The starting design is an antibody Fv against the exodeoxyribonuclease 7 small subunit from Pseudomonadota. Its light chain lies along a target helix, while its heavy chain covers the end of that helix and the following loop. All structures and binding effects here come from a prediction model, not from laboratory measurements.

Target: MSENLANLSFEQALQELEALVRRLEEGRLPLEEAISAYERGVALRSHCHAKLQAAKLKVDQIVLKANGESSLKPFDSAG

Starting design: VH: QITLKESGPTLVKPTQTLTLTCTFSGFSLATNPGASSWIRQPPGKALEWLASIILRDKKVYNPSLKSRLTVTKDTSKNQVVLTMTNMDPVDTATYYCARGMSSPDTYWGQGTLVTVSS VL: DIQMTQSPSSLSTSVGDRVTITCRASQDILYFLAWYQQKPGKAPKLLIYDASNLGSGVASRFSGSGSGTDFTFTISSLQPEDVATYFCQQDASSPDTFGQGTKLEIK

Structure prediction before any mutation:
Amino acid sequence: MSENLANLSFEQALQELEALVRRLEEGRLPLEEAISAYERGVALRSHCHAKLQAAKLKVDQIVLKANGESSLKPFDSAG
Amino acid sequence: QITLKESGPTLVKPTQTLTLTCTFSGFSLATNPGASSWIRQPPGKALEWLASIILRDKKVYNPSLKSRLTVTKDTSKNQVVLTMTNMDPVDTATYYCARGMSSPDTYWGQGTLVTVSS
Amino acid sequence: DIQMTQSPSSLSTSVGDRVTITCRASQDILYFLAWYQQKPGKAPKLLIYDASNLGSGVASRFSGSGSGTDFTFTISSLQPEDVATYFCQQDASSPDTFGQGTKLEIK
């Protein structure tokens, strides 16, 4: 049973992605299940990418504070 | 009806090379890409995956046995062949071929017992 | 390699009883677990895939549950034709690995 994507850690999402890619590369699945696995894989890849981007932003913010820079402007210009 | 049938020797002496053939019926390997696997079960022990031929005829082997295994596919005969070198009494097992795995479209052969004994 | 530990190793019970078999993985395998039935002299038959999905043509008295490392296979009401060995298999990570099986008998 597939788990809700939002509840997966980066490591769990990557593990699931690797297992699904293995199934797809090996050709274990009939067509309907292969399509579902591919669609899930695309969503998992996007989820992993989003988690990496969020981690990068946190690191950039830590480095900025560690360098002692001060700014009167907000870094987030949110749309 | 799709069926898989394992064939080959049932008795092998230590150090000899085992060759097992899996023949598919009701199904064409030439027109149906997908995973074909070899699995064995020693008496009273768990099943052990040995090797697979997967998409694009890539071969994947159990790392603990890789140096002893070769798997090939012959689409003209509709067969997948396993070769295992340097047989030892601990290799005594029922050997199965399978198509698919862990999916609703999984098929196994009924298995062939191979005994390795002097 | 991911080790699959299955229990009990054998079980004897009565027709109509509820049967529970467990499988534990040595590491997180998410939902990548299958259950097979193997009758003497016959090929293994897939019963459950992805931990909880019923295989094609499989009786509804069979079910699976669990995720991560702990998985359960259940027969809600044992029938005479269910005498067999049952085993789990993971395909989360290569190589595929299997439980040692549970031999199910009827008293």

Binder residues carry H: or L: for the heavy or light chain, and target residues have no prefix. Numbering is sequential along each chain rather than following an antibody scheme.

L:L30, L:Y31 and L:F32 cover the helix around E16, and the acidic L:D50, L:D91 and L:D96 form a salt-bridge network with R22, R23 and R28. H:A35, H:I54 and H:L55 meet the stretch from E25 to G27, and CDR-H3 reaches R28, P30 and E33.

## Round 1

Swap in H:I54H, L:I29H and L:Y31Q, and the Fv ends up a far weaker predicted binder. Previously, H:I54 rests against E26, L:I29 grazes Q15, and L:Y31 contacts M1 and S2 while hydrogen-bonding to E16. The variant cannot be placed reliably, so its contacts offer no explanation, though losing the tyrosine is a reasonable suspicion.

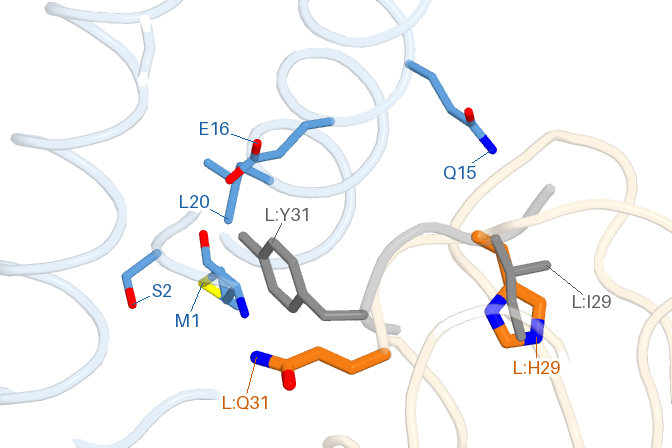
L:Y31Q and L:I29H near M1, S2, Q15 and E16, with old side chains gray, new ones orange and target residues blue. Each close-up shows one of several predicted models, with close polar atoms joined by dashes; the text goes by what most predictions agree on, which may be fewer bonds.

## Round 2

Change: H:G34R. Predicted effect on the binder's hold: tighter. Glycine only skims E26 and G27, whereas arginine hydrogen-bonds to the R28 backbone and lies against P30. H:S103 also picks up L29. A long hydrogen-bond donor plausibly suits a loop with exposed carbonyls. This design becomes the current lead.

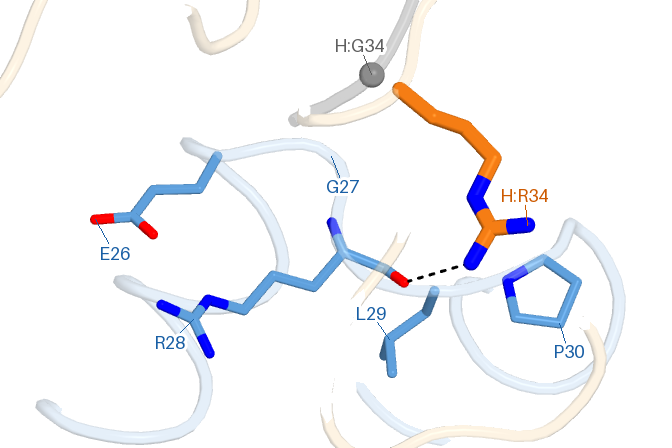
H:G34R beside target residues E26 through P30.

## Round 3

When H:L55H, H:D105L and L:F32Y are introduced into the current lead, predicted binding declines sharply. In the lead, H:L55 covers E25 to G27, H:D105 brushes P30, and L:F32 nestles among E16, A19, L20 and R23. No dependable binding geometry emerges for the variant. An added hydroxyl might crowd the phenylalanine's site, but any of these substitutions could be responsible.

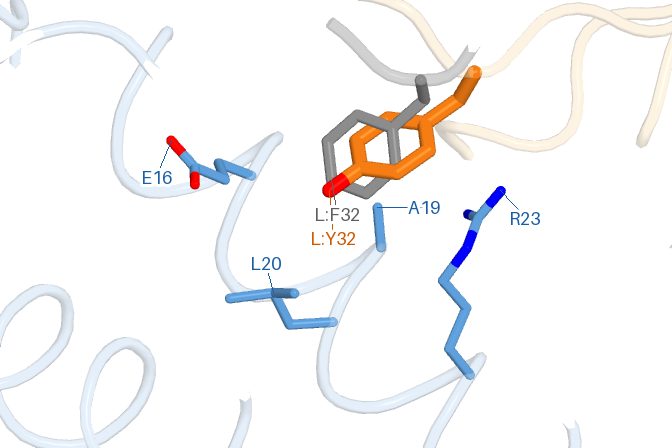
L:F32Y with E16, A19, L20 and R23.

## Round 4

As far as binding goes, combining H:L55H, L:I29Y and L:S94Q is predicted to be strongly detrimental. L:I29 and L:S94 start with only marginal contact, at Q15 and R22 respectively, and again the new complex is too uncertain to read. Sharing H:L55H with round 3 casts suspicion on losing the leucine over E25 to G27, without proving it.

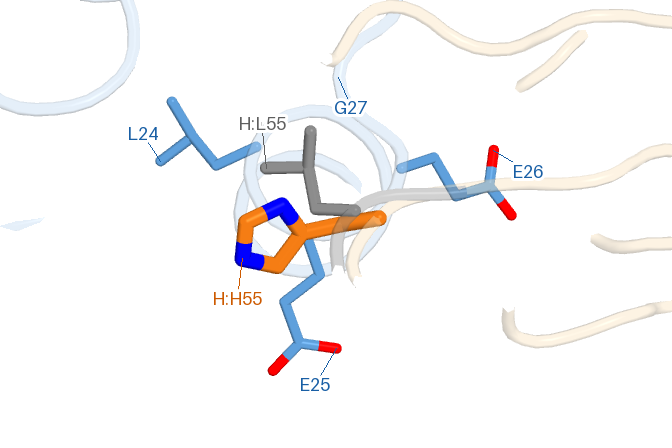
H:L55H beside L24, E25, E26 and G27.

## Round 5

Per the model, the set H:L55R, H:M101E and L:L30A probably lowers affinity. H:R55 keeps the leucine's contacts and adds a hydrogen bond to the L24 backbone. However, H:E101 largely lets go of R28, forming no salt bridge, and L:A30 gives up most of the contact with Q15 and E16. Contact with L29 passes from H:S103 to H:R34. Lost packing may outweigh the new bond.

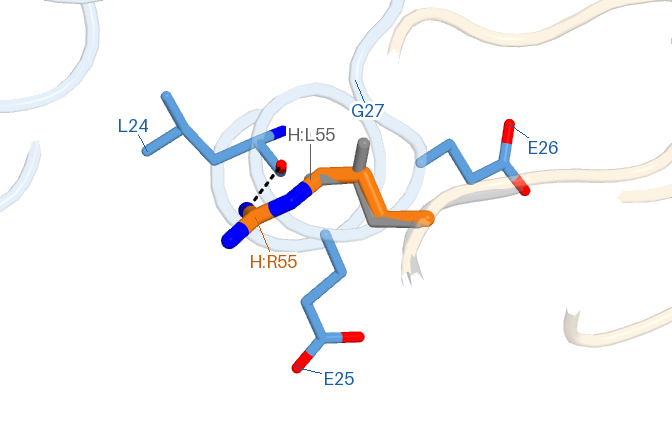
H:L55R beside target residues L24 through G27.

## Round 6

Applied to the current lead, H:A35I, H:M101L and L:S93K together favor binding in the model. H:A35 makes backbone hydrogen bonds with E26 and G27. Isoleucine keeps the G27 bond and adds packing across E26, G27 and R28. H:L101 rests against R28 as methionine does, L:K93 remains marginal at R22, and H:S103 loses L29.

Fuller coverage of the loop is a plausible reason, although no substitution is isolated. All three carry forward into the new lead.

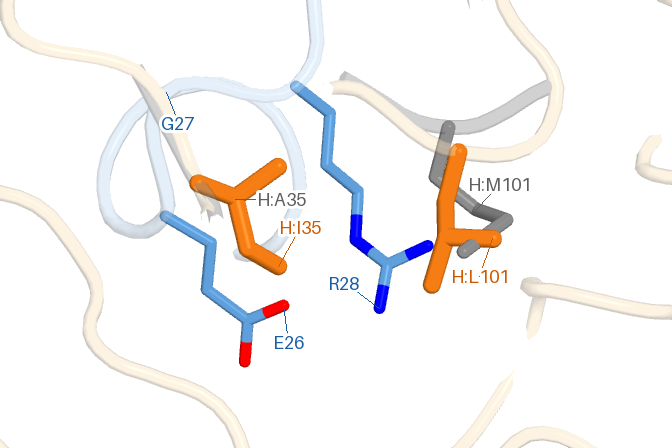
H:A35I and H:M101L with E26, G27 and R28.

## Round 7

Swap in L:A92F and the Fv is predicted to bind much like the current lead. Alanine just reaches A19 and R22, while the ring settles against Q15 and A19. Meanwhile, the backbone hydrogen bond from L:D28 to Q15 disappears, so gain and loss may cancel. The lead keeps alanine.

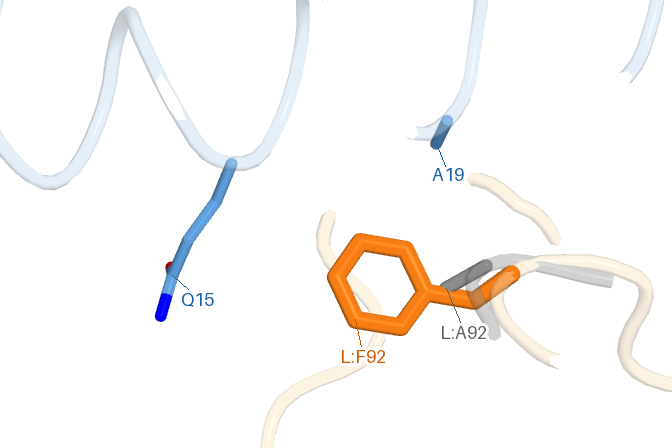
L:A92F with Q15 and A19.

## Round 8

Change: L:Y31V. Predicted effect on the binder's hold: much looser. Tyrosine lies against M1 and E16 and hydrogen-bonds to E16, but valine only grazes M1 and S2. This lone substitution shows that the position matters, probably because the ring supplies reach and packing while the hydroxyl offers the glutamate a donor.

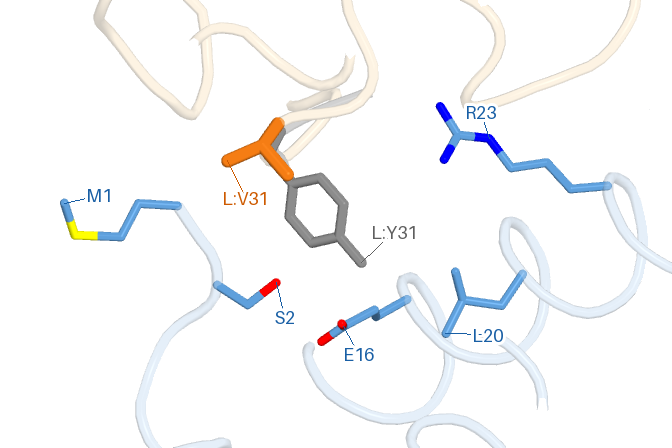
L:Y31V with M1, S2, E16, L20 and R23.

## Round 9

When L:S52T is introduced into the current lead, computed binding holds steady. Neither serine nor threonine keeps a consistent contact with the target, so the extra methyl group seems to have nothing to work on. The lead is unchanged.

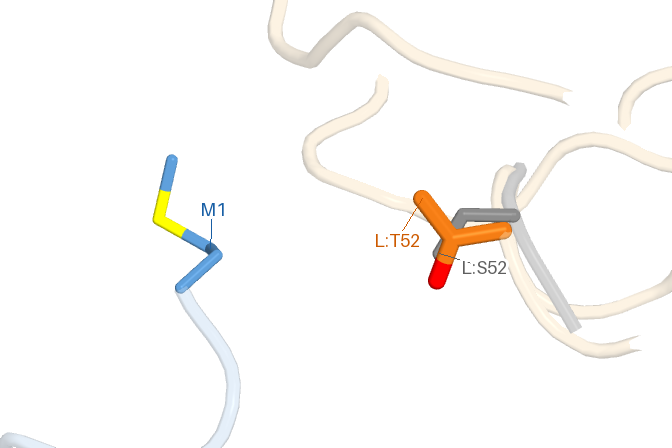
L:S52T with target residue M1.

## Round 10

As far as predicted binding goes, H:P33A is neutral. Although next to H:R34, neither proline nor alanine engages the target persistently. CDR-H1 apparently does not depend on proline's rigidity here, and the substitution is not kept.

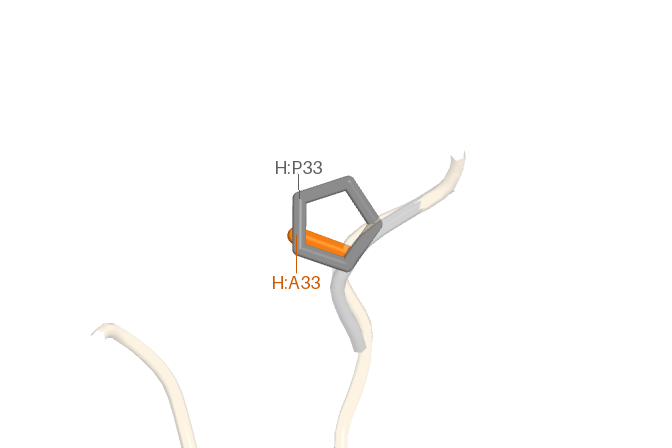
H:P33A, with no target residue close enough to draw.

## Round 11

Per the model, combining H:S103A, L:S52T and L:A92F probably leaves affinity about where it is. H:A103 trades serine's hydrogen bond to the R28 backbone for nonpolar contact with L29. L:T52 stays out of the interface, and L:F92 repeats its exchange from round 7. Since both light-chain substitutions are neutral alone, the serine's bond looks dispensable. The lead stands.

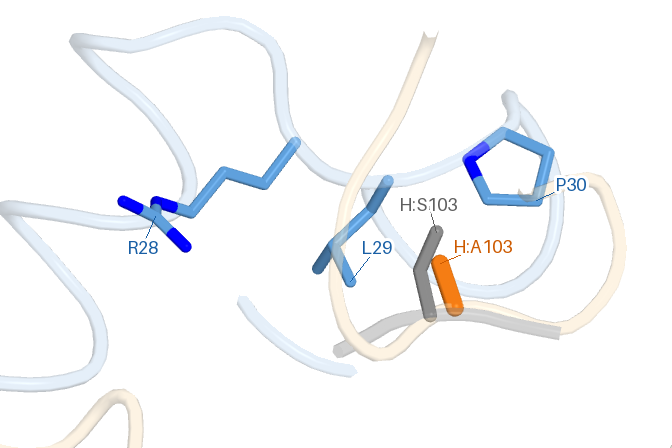
H:S103A with R28, L29 and P30.

## Round 12

Applied to the current lead, the set H:I54V, H:S103A and H:D105G is binding-neutral in the model. Valine preserves isoleucine's E26 contact, H:A103 loses the hydrogen bond and only brushes R28 and L29, and H:G105 gives up P30. These CDR-H3 contacts seem to contribute little. Nothing carries forward.

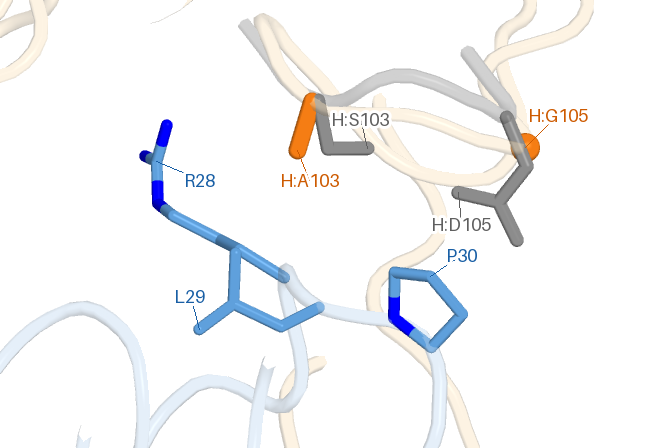
H:S103A and H:D105G with R28, L29 and P30.

## Round 13

Swap in H:I54V alone and expected binding ends up about level with the current lead. Both branched side chains rest against E26, suggesting that isoleucine's extra carbon is unnecessary. H:L101 loses its R28 packing without an evident cost. Isoleucine stays.

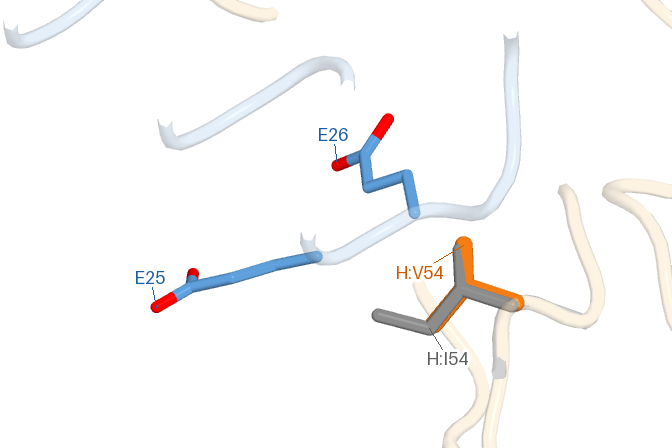
H:I54V with E25 and E26.

## Round 14

Change: H:G100S, L:L30Y and L:S94R. Predicted effect on the binder's hold: much looser. H:S100 turns glycine's faint R28 contact into a hydrogen bond to its backbone. L:Y30 retains Q15 and E16, adds Q12 and hydrogen-bonds to Q15. L:R94 forms a salt bridge with E26, but puts positive charge near R22, which serine merely grazes.

Elsewhere, H:L101 trades R28 packing for a backbone hydrogen bond, L:K93 gains one to R22, and L:D28 loses its bond to Q15. Repulsion beside the salt-bridge network could explain the drop despite the new bonds, but the cause is not isolated.

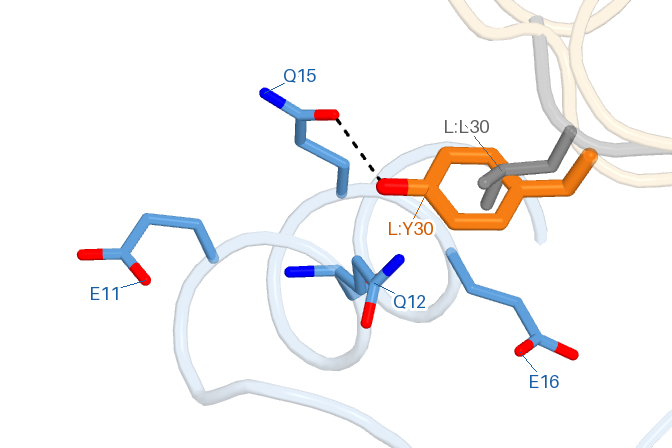
L:L30Y with E11, Q12, Q15 and E16.

## Round 15

When H:R34G, H:I54L and L:Y31H are introduced into the current lead, predicted binding declines steeply. Glycine forfeits arginine's hydrogen bonds to the G27, R28 and L29 backbone and its packing against L29 and P30. L:H31 contacts S2 and E16 but lacks tyrosine's hydrogen bond, while H:L54 still meets E26.

H:I35 gains a backbone bond with E26 and H:S103 regains L29, though H:L101 loses its R28 packing. Rounds 2 and 8 point to the arginine and tyrosine as the likely costly losses.

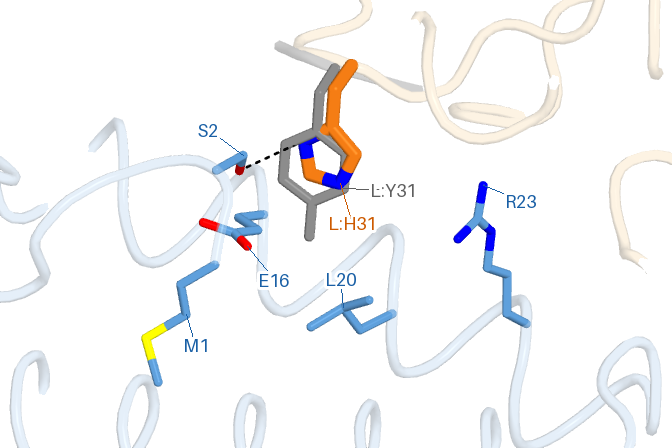
L:Y31H with M1, S2, E16, L20 and R23.

## What this target wants

The best design is the round 6 lead, carrying H:G34R, H:A35I, H:M101L and L:S93K. It is predicted to bind far better than the start, with moderate confidence in the modelled interface.

Final design: VH: QITLKESGPTLVKPTQTLTLTCTFSGFSLATNPRISSWIRQPPGKALEWLASIILRDKKVYNPSLKSRLTVTKDTSKNQVVLTMTNMDPVDTATYYCARGLSSPDTYWGQGTLVTVSS VL: DIQMTQSPSSLSTSVGDRVTITCRASQDILYFLAWYQQKPGKAPKLLIYDASNLGSGVASRFSGSGSGTDFTFTISSLQPEDVATYFCQQDAKSPDTFGQGTKLEIK

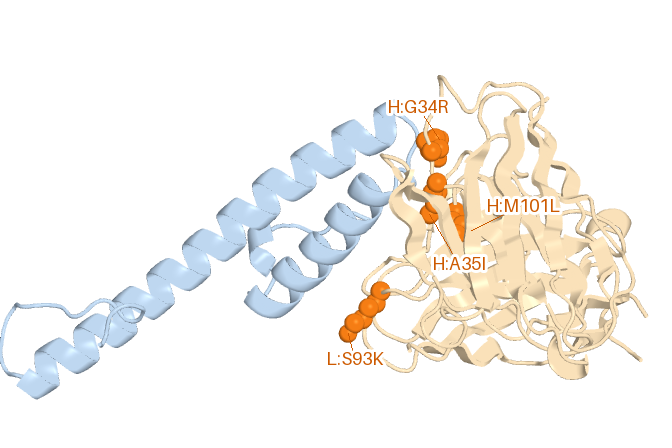
The final complex, with the target pale blue, the binder pale orange and side chains that differ from the start as orange spheres.

At the G27 to P30 loop, the predictions favor a long donor that reaches the backbone, as H:R34 does. Branched hydrophobic H:I35 and H:L101 fit alongside it, though their support comes only from a combined change. On the helix, the clearest preference is L:Y31, an aromatic residue that hydrogen-bonds to E16.

Hydrophobic H:L55, L:L30 and L:F32 look worth keeping, since every combination that replaces any of them fares worse. The acidic L:D50, L:D91 and L:D96 complement the target's arginines but are never varied. There is latitude at H:P33, H:I54 (to valine), H:S103, H:D105, L:S52 and L:A92.

The predictions argue against shrinking H:R34 or L:Y31 and, more tentatively, against replacing L:S94 with a positive residue beside R22 or trading established packing for extra polar contacts.